The binder covers a patch of strands, loops and a short helix on a 2Fe-2S iron-sulfur cluster-binding protein from Metabacillus. This surface is rich in charged side chains, with a few aromatic rings among them. The binder is a nanobody, and both chains are numbered sequentially, with no antibody numbering scheme.

Target: MIPVVYWEPTKKTYPVERDRVLLQSLLQKGAPVEFECQFGHCRKCIVHLKEGFVRHEDSQGITEEEKKQGFILLCSAKPCSENLSLAPLKND

Starting nanobody: QVQLQESGGGLVQPGGSLTLSCAASGYTIRNSKVGWFRQAPGKENEGVAAIRPNGGSTTYADSVKGRFTISRDNAKDTVYLRMNSLKPEDTAIYYCASNRRISKKRRALAYWGQGTQVTVSS

Here is the predicted structure of the unmutated complex.
């Protein structure tokens, strides 16, 4: 019932909340994610969603094309599936 | 060149069922992750279901879990979305998308279909 994020670089899982943006849940659980502004427009928290689904709220820092390519902003995305797999961008 | 094509959309009554198909021309999708997405008027594109290659695991959005089933027929190189217990909220254009590793030095490029309309109305 509680959604779970798998963080691919460390292969660890973190429980997250459906009503909370992923950045907040992951930081509270100690996941090694990057961030700067937490307001959805700086792109430092961008990651690749390998599995699962999210819903973005107020996501001006990420384009629709980027969403179609599987990128998400942790600071504005909430989980919409029971399992998610996330990875950092390799081509930054 | 590479095109994904959805089919099977239509008008159904609430509580009805519909099965969508996703096939590709220009490459085979049996070794690719395939997902179904939908977009209703005035709403953002949202994920619905996904299936990994080689009989891999399935993932569903919370809003459709228990009602929709994604499956794959590798012999036909086709992915299906069986939608049961349809609700008016399921009304949307449904798209399939498939990821494939690009032979150039960039990230995997998702291929998207043009969409098929599903309308659930009494």
């Amino acid at each position: 019932m509680i959604p779970v994020v798998y963080w691919e670089p460390t292969k660890k899982t973190y429980p997250v909340e459906r009503d909370r943006v992923l950045l907040q849940s992951l930081l509270q659980k100690g996941a090694p994610v990057e961030f700067e502004c937490q307001f959805g427009h700086c792109r430092k928290c961008i990651v690749h969603l390998k599995e699962g689904f999210v819903r973005h709220e107020d996501s001006q820092g990420i384009t629709e094309e980027e969403k179609k390519q599987g990128f998400i902003l942790l600071c504005s995305a909430k989980p919409c599936s029971e399992n998610l797999s996330l990875a950092p961008l390799k081509n930054d | 060149q590479v095109q994904l094509q959805e089919s099977g959309g239509g008008l159904v009554q609430p509580g009805g069922s519909l099965t969508l198909s996703c096939a590709a021309s220009g490459y085979t999708i049996r070794n690719s992750k395939v997902g179904w997405f939908r977009q209703a008027p005035g709403k953002e594109n949202e994920g619905v279901a996904a299936i990994r290659p080689n009989g891999g695991s399935t993932t569903y959005a919370d809003s459709v879990k228990g009602r929709f089933t994604i499956s794959r027929d590798n012999a036909k190189d086709t992915v299906y979305l069986r939608m049961n217990s349809l609700k008016p909220e399921d009304t949307a254009i449904y798209y399939c998308a498939s990821n494939r590793r690009i032979s150039k030095k960039r990230r995997a490029l998702a291929y998207w279909g043009q969409g098929t309309q599903v309308t659930v109305s009494s």

All structures and outcomes here come from a prediction model, and real binding may differ.

Would A50I+R106W make predicted binding stronger or weaker? The binder's Ala50, in CDR2, grazes the target's Phe53, while Arg106 in CDR3 has no steady partner. Weaker. The candidate finds no reliable pose, so neither substitution can be singled out.

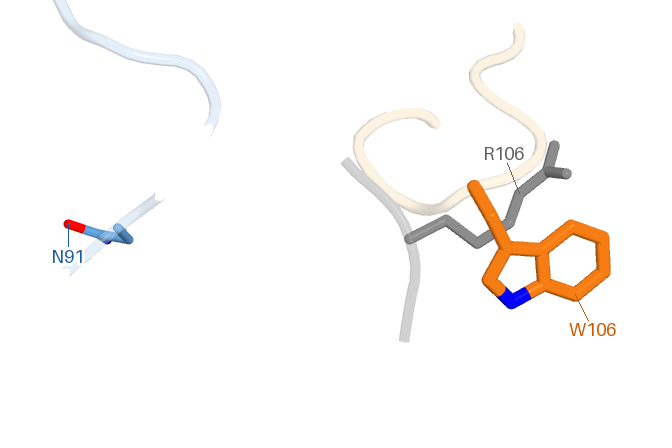
R106W near the target's Asn91, with the old side chain gray, the new one orange and target residues blue. In every panel, a dashed line is a polar contact in that particular model; the text counts only contacts that most of the models share.

Imagine K104A+R107Y instead: how would modelled affinity compare? In CDR3, Lys104 has no lasting contact and Arg107 rests on the target's Phe71. It is roughly unchanged. Ala104 stays free and Tyr107 leans on the target's His48, perhaps trading one contact for an equivalent one. The starting design stays.

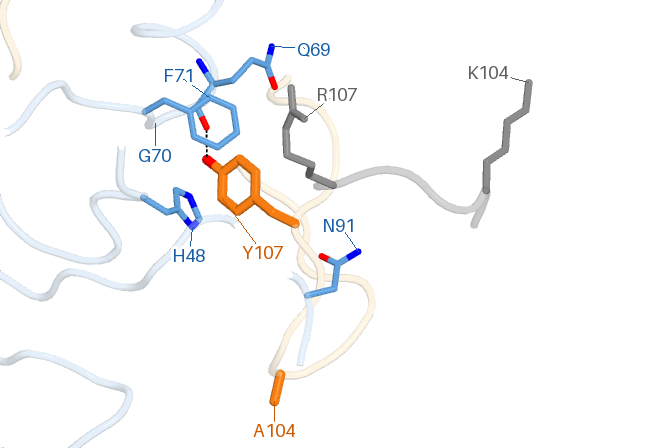
R107Y and K104A with the target's His48, Gln69 and Phe71.

Is T59S+L109K a predicted upgrade? Thr59 in CDR2 sits against the target's Phe53, and Leu109 in CDR3 brushes its Gln69. No, a downgrade, with no dependable pose. Serine lacks threonine's methyl group and lysine adds charge near the target's own lysines, so either might hurt.

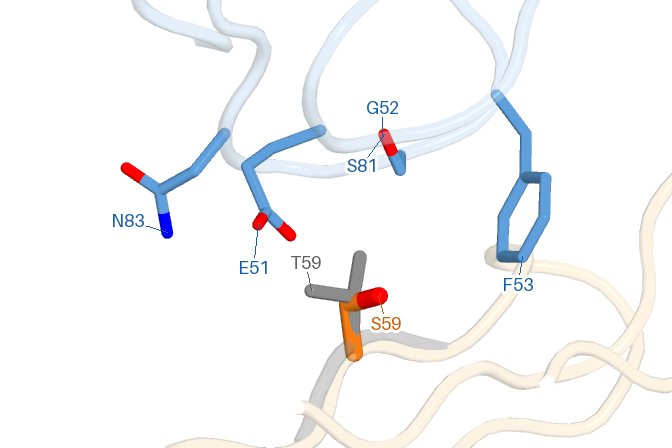
T59S laid onto the earlier design's pose, beside the target's Glu51, Gly52 and Phe53.

Would R107Y+L109W strengthen or weaken computed binding? These replace the arginine on the target's Phe71 and the leucine beside its Gln69. Binding is predicted to be far stronger, and this becomes the best design so far.

Tyr107's backbone hydrogen-bonds to the target's His48, and Trp109 pairs backbone to backbone with its Lys68. The binder's Arg106 gains contact with that histidine, while its Arg52 stops packing on the target's Glu51 but keeps their salt bridge. The two rings may seat CDR3 so that its main chain can bond. Tyr107 brought no gain alongside K104A, which hints at a role for Trp109, though it is never tried alone.

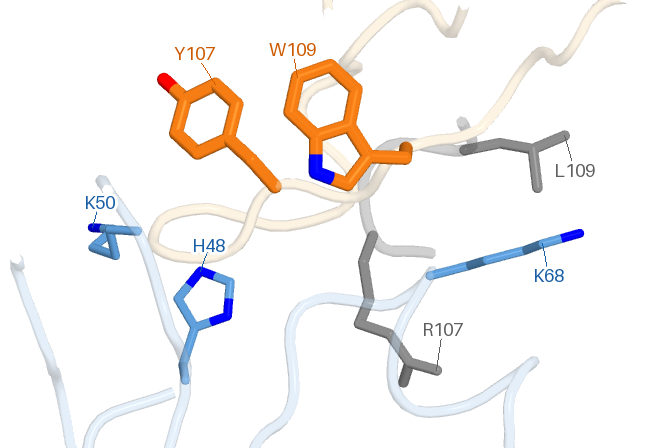
R107Y and L109W with the target's His48, Lys50 and Lys68, the old binder laid onto the new pose.

How would K33E+R106K affect expected affinity? Lys33 in CDR1 hydrogen-bonds to the backbone of the target's Lys50 and forms a salt bridge with its Glu51. Arg106 now lies on the target's His48, Phe71 and Asp92, pairing charges with the last. Affinity is predicted to fall sharply, and no convincing pose emerges. Placing glutamate opposite glutamate is a likely cause, though losing the arginine may contribute.

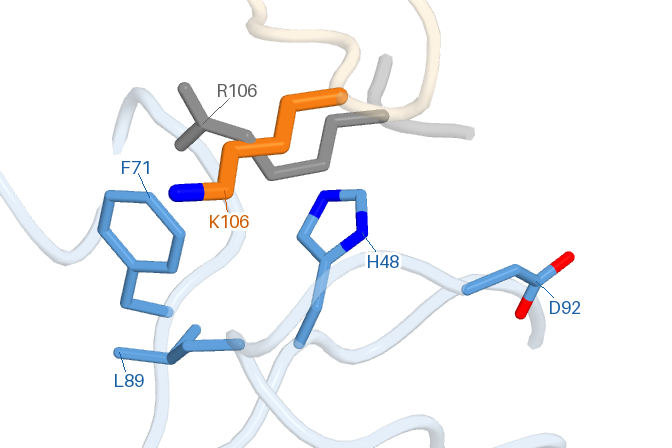
R106K with the target's His48, Phe71 and Asp92.

Does the model see T59S+A108N as an upgrade? Thr59 rests on the target's Phe53, and Ala108 in CDR3 on its Gln69. No, a downgrade. Asn108 keeps its partner and the binder's Arg52 again packs on the target's Glu51, but Ser59 only skims that glutamate and Phe53. Both candidates with Ser59 fare worse, suggesting that the methyl group helps cover the ring.

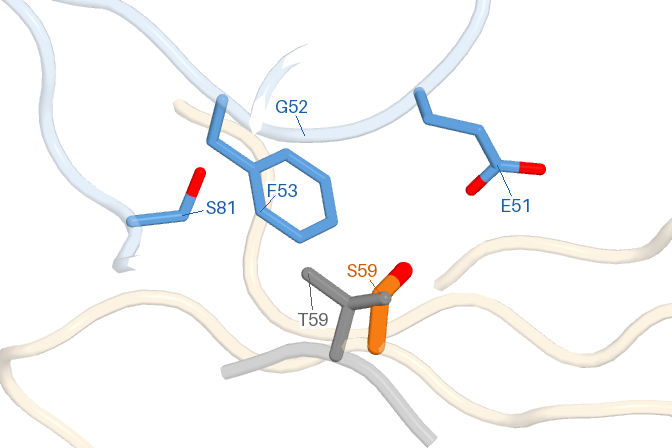
T59S with the target's Glu51, Phe53 and Ser81.

With A50W+R52N, is predicted binding stronger or weaker? The binder's Ala50 lightly touches the target's Phe53, and Arg52 forms a salt bridge with its Glu51. Much weaker, without a trustworthy pose. Tryptophan may crowd the site, and neutral asparagine cannot replace the charge pair.

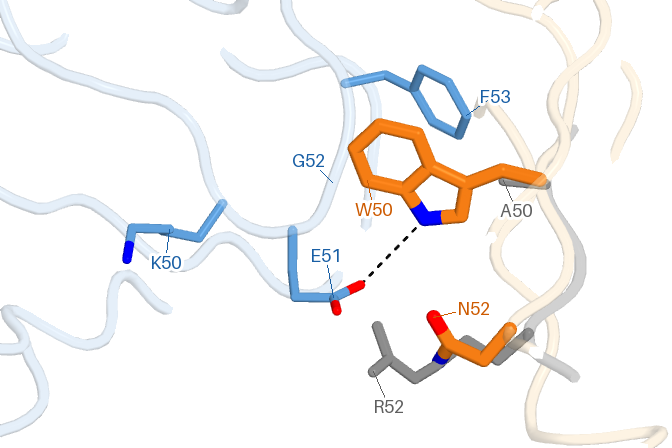
A50W and R52N with the target's Glu51, Gly52 and Phe53.

Picture a candidate with K33R+A50K: where would its modelled affinity land? Lys33 holds the target's Lys50 backbone and Glu51, and the binder's Ala50 sits at the edge of the target's Phe53. Far lower, and the model cannot place it with confidence. Arginine preserves the charge at 33, so suspicion falls on the long, charged lysine replacing alanine.

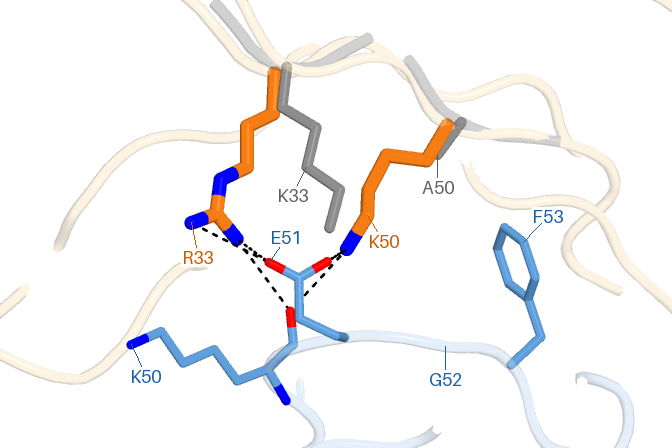
K33R and A50K with the target's Lys50, Glu51 and Phe53.

Is R30S+K33R expected to be an upgrade? Arg30 in CDR1 has no steady contact, while Lys33 binds the target's Lys50 backbone and Glu51. It is more of a sidegrade, and is not kept. Ser30 stays unengaged and Arg33 reproduces both of lysine's interactions, which supports blaming A50K for the previous result.

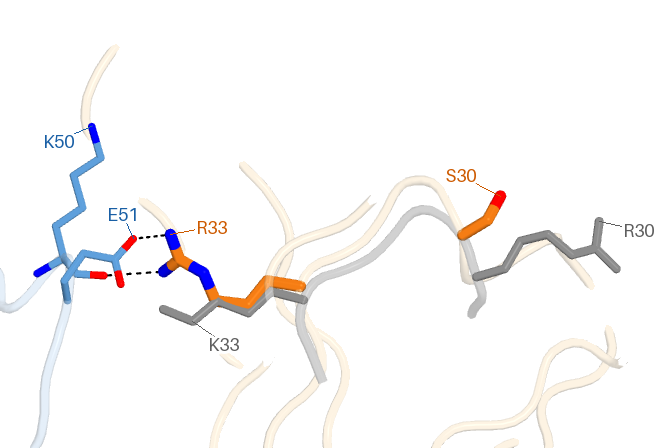
K33R and R30S with the target's Lys50 and Glu51.

Would R52K+R106L tighten or loosen modelled binding? Arg52 pairs with the target's Glu51, and Arg106 with its Asp92 while lying across His48 and Phe71. They loosen it. Lys52 keeps its salt bridge and Leu106 still covers both rings, but the link to Asp92 disappears. The binder's Trp109 also shifts its backbone bond from the target's Lys68 to Gln69. CDR3 may need arginine's polar tip to stay in register.

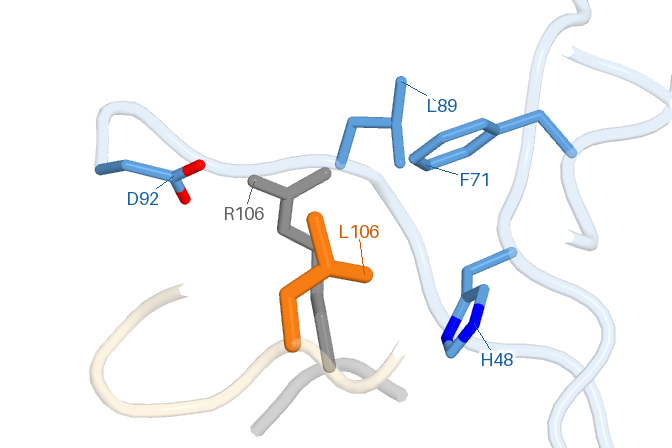
R106L with the target's His48, Phe71 and Asp92.

Suppose the substitutions are K33R+N54D: how does predicted affinity compare? Lys33 engages the target's Lys50 backbone and Glu51, while Asn54 in CDR2 has no steady partner. It is higher, making this the best design so far. Arg33 keeps the backbone hydrogen bond and now packs on Glu51 in place of the salt bridge, while Asp54 makes no lasting contact. K33R brought no gain alongside R30S, so Asp54 may help indirectly, but the contacts don't explain the improvement.

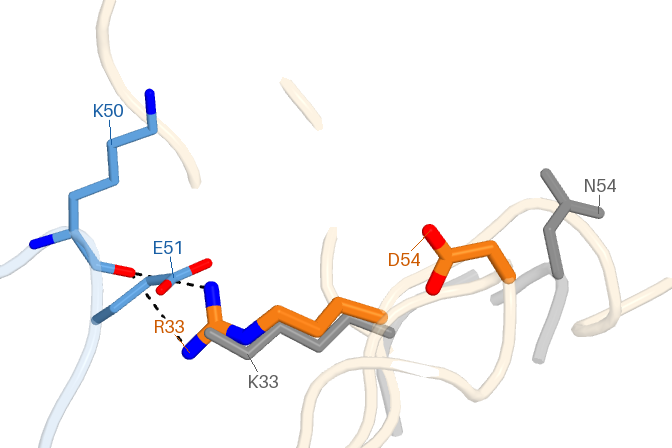
K33R and N54D with the target's Lys50 and Glu51.

Would A50L+R52L count as a computed upgrade? The binder's Ala50 just reaches the target's Phe53, and Arg52 pairs with its Glu51. No, a steep downgrade with no reliable pose. A salt bridge becomes impossible and position 50 grows again, and either could be responsible.

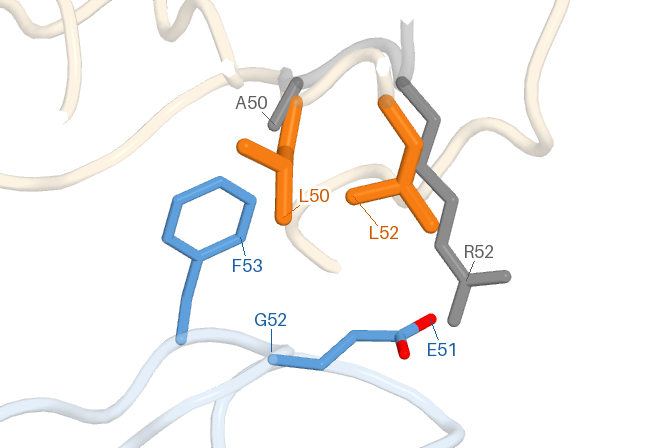
A50L and R52L with the target's Glu51, Gly52 and Phe53.

Is a candidate with R33W+K104D predicted to bind more strongly or more weakly? Arg33 contacts the target's Lys50 backbone and Glu51, and Lys104 now grazes its Asp92. Much more weakly, and its placement is uncertain. Two positive charges vanish beside acidic target residues, and the new aspartate may repel Asp92.

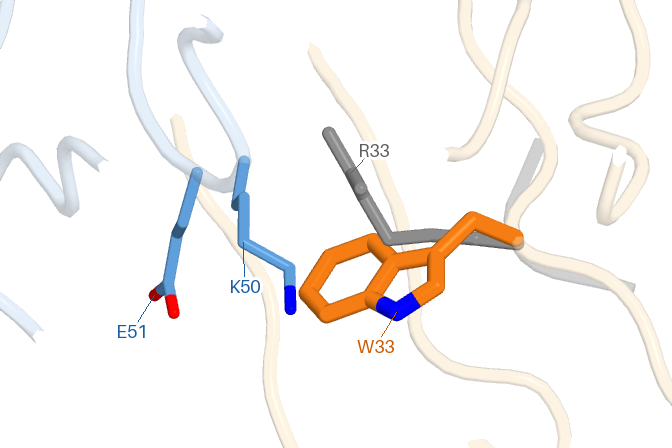
R33W with the target's Lys50 and Glu51.

What would R33F+A108P do to expected affinity? Arg33 bonds to the target's Lys50 backbone and rests on its Glu51, while Ala108 lies against its Gln69. The predicted drop is large. Phe33 still touches Glu51, but its ring cannot make the hydrogen bond. Pro108 contacts the target's Gln69 and His48, yet the binder's Arg106 leaves that histidine, and its Ser103 and Lys105 release the target's Asp92. Rigid proline may be bending CDR3 out of shape.

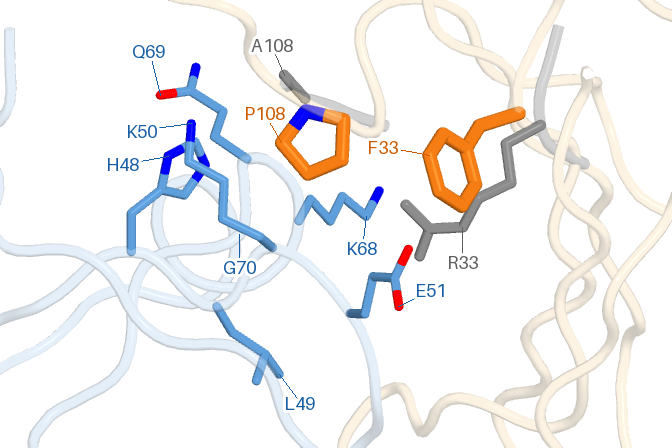
A108P and R33F with the target's His48, Lys50, Glu51 and Gln69.

Is R33Q+S103R an upgrade in the model? Arg33 holds the target's Lys50 backbone and Glu51, and Ser103 in CDR3 hydrogen-bonds to its Asp92. No, a major downgrade. Gln33 hardly reaches Lys50, and Arg103 leans on Asp92 without a hydrogen bond or salt bridge. A new bond from the backbone of the binder's Lys105 to the target's Lys50 apparently cannot compensate.

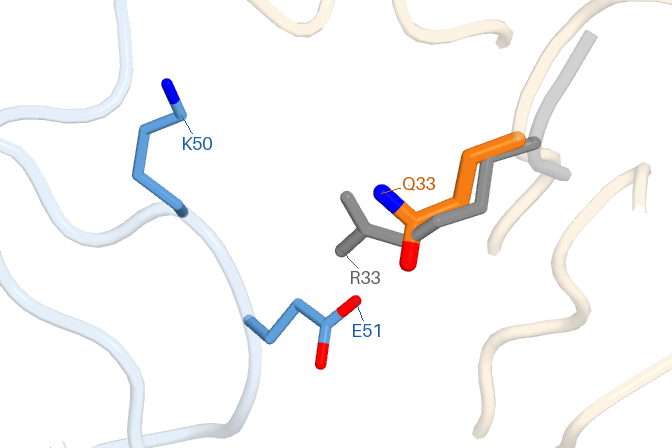
R33Q with the target's Lys50 and Glu51.

Would S103V+K104R give stronger or weaker predicted binding? Ser103 hydrogen-bonds to the target's Asp92, which Lys104 only brushes. Weaker. Val103 loses contact, and Arg104 merely skims the target's Asn91 and Asp92. The binder's Arg33 trades packing for a salt bridge with the target's Glu51, but the backbones of Lys105 and Tyr107 lose their bonds to the target's Asp92 and His48. Serine's hydroxyl may help hold the whole loop in place.

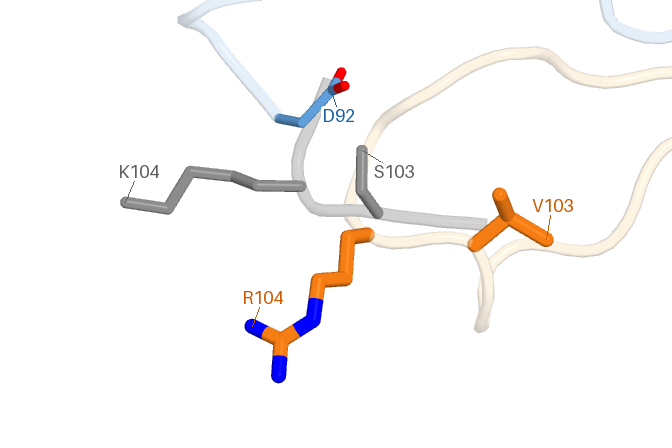
K104R and S103V with the target's Asp92.

Imagine T59V+W109F: how would computed affinity compare? Thr59 sits on the target's Phe53, and Trp109 shares a backbone bond with its Lys68. It would be much lower. Val59 still covers Phe53, joined by the binder's Phe37, but Phe109 scarcely meets Lys68. The binder's Lys105 switches its backbone bond from the target's Asp92 to Lys50, which Tyr107 no longer touches, and Arg33 gains a salt bridge with the target's Glu51. The smaller ring may unseat CDR3, although valine could share the blame.

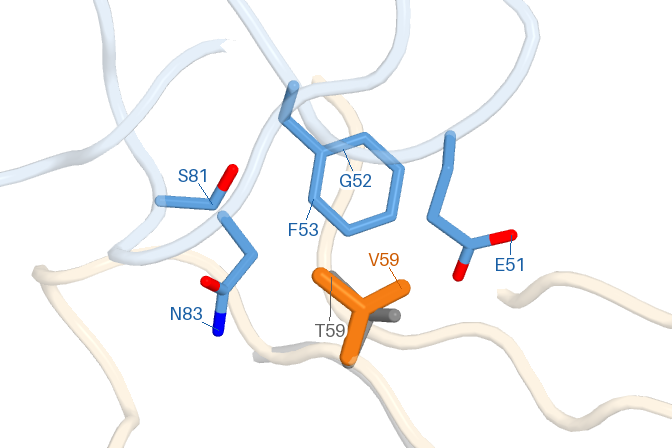
T59V with the target's Glu51, Phe53 and Ser81.

The best design overall carries K33R+N54D+R107Y+L109W. It is predicted to bind far better than the starting nanobody, with moderate confidence in the modelled interface.

Its sequence is: QVQLQESGGGLVQPGGSLTLSCAASGYTIRNSRVGWFRQAPGKENEGVAAIRPDGGSTTYADSVKGRFTISRDNAKDTVYLRMNSLKPEDTAIYYCASNRRISKKRYAWAYWGQGTQVTVSS

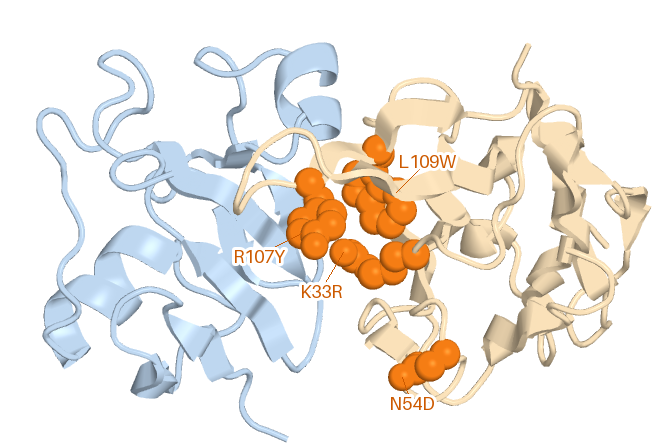
The final complex, with the target pale blue, the binder pale orange and side chains that differ from the start as orange spheres.

The predictions favor a CDR3 that bonds through its backbone, with Tyr107 at the target's His48 and Trp109 at its Lys68. In the same loop, they favor the small, polar Ser103 at the target's Asp92, and Arg106 lying across the target's His48 and Phe71 while hydrogen-bonding to its Gln69 backbone. Around the target's Lys50 and Glu51, they prefer long, positive side chains at binder positions 33 and 52, with the binder's Thr59 covering the neighboring Phe53. The framework adds salt bridges, never varied here, from Glu44, Asp62 and Lys65 to the target's Lys67, Arg18 and Glu82 respectively.

Since substitutions always come in pairs, the warnings are inferences. The predictions disfavor enlarging the binder's Ala50, removing the positive charge at 33 or 52, replacing Ser103 or Arg106, putting proline at 108 and shrinking Trp109.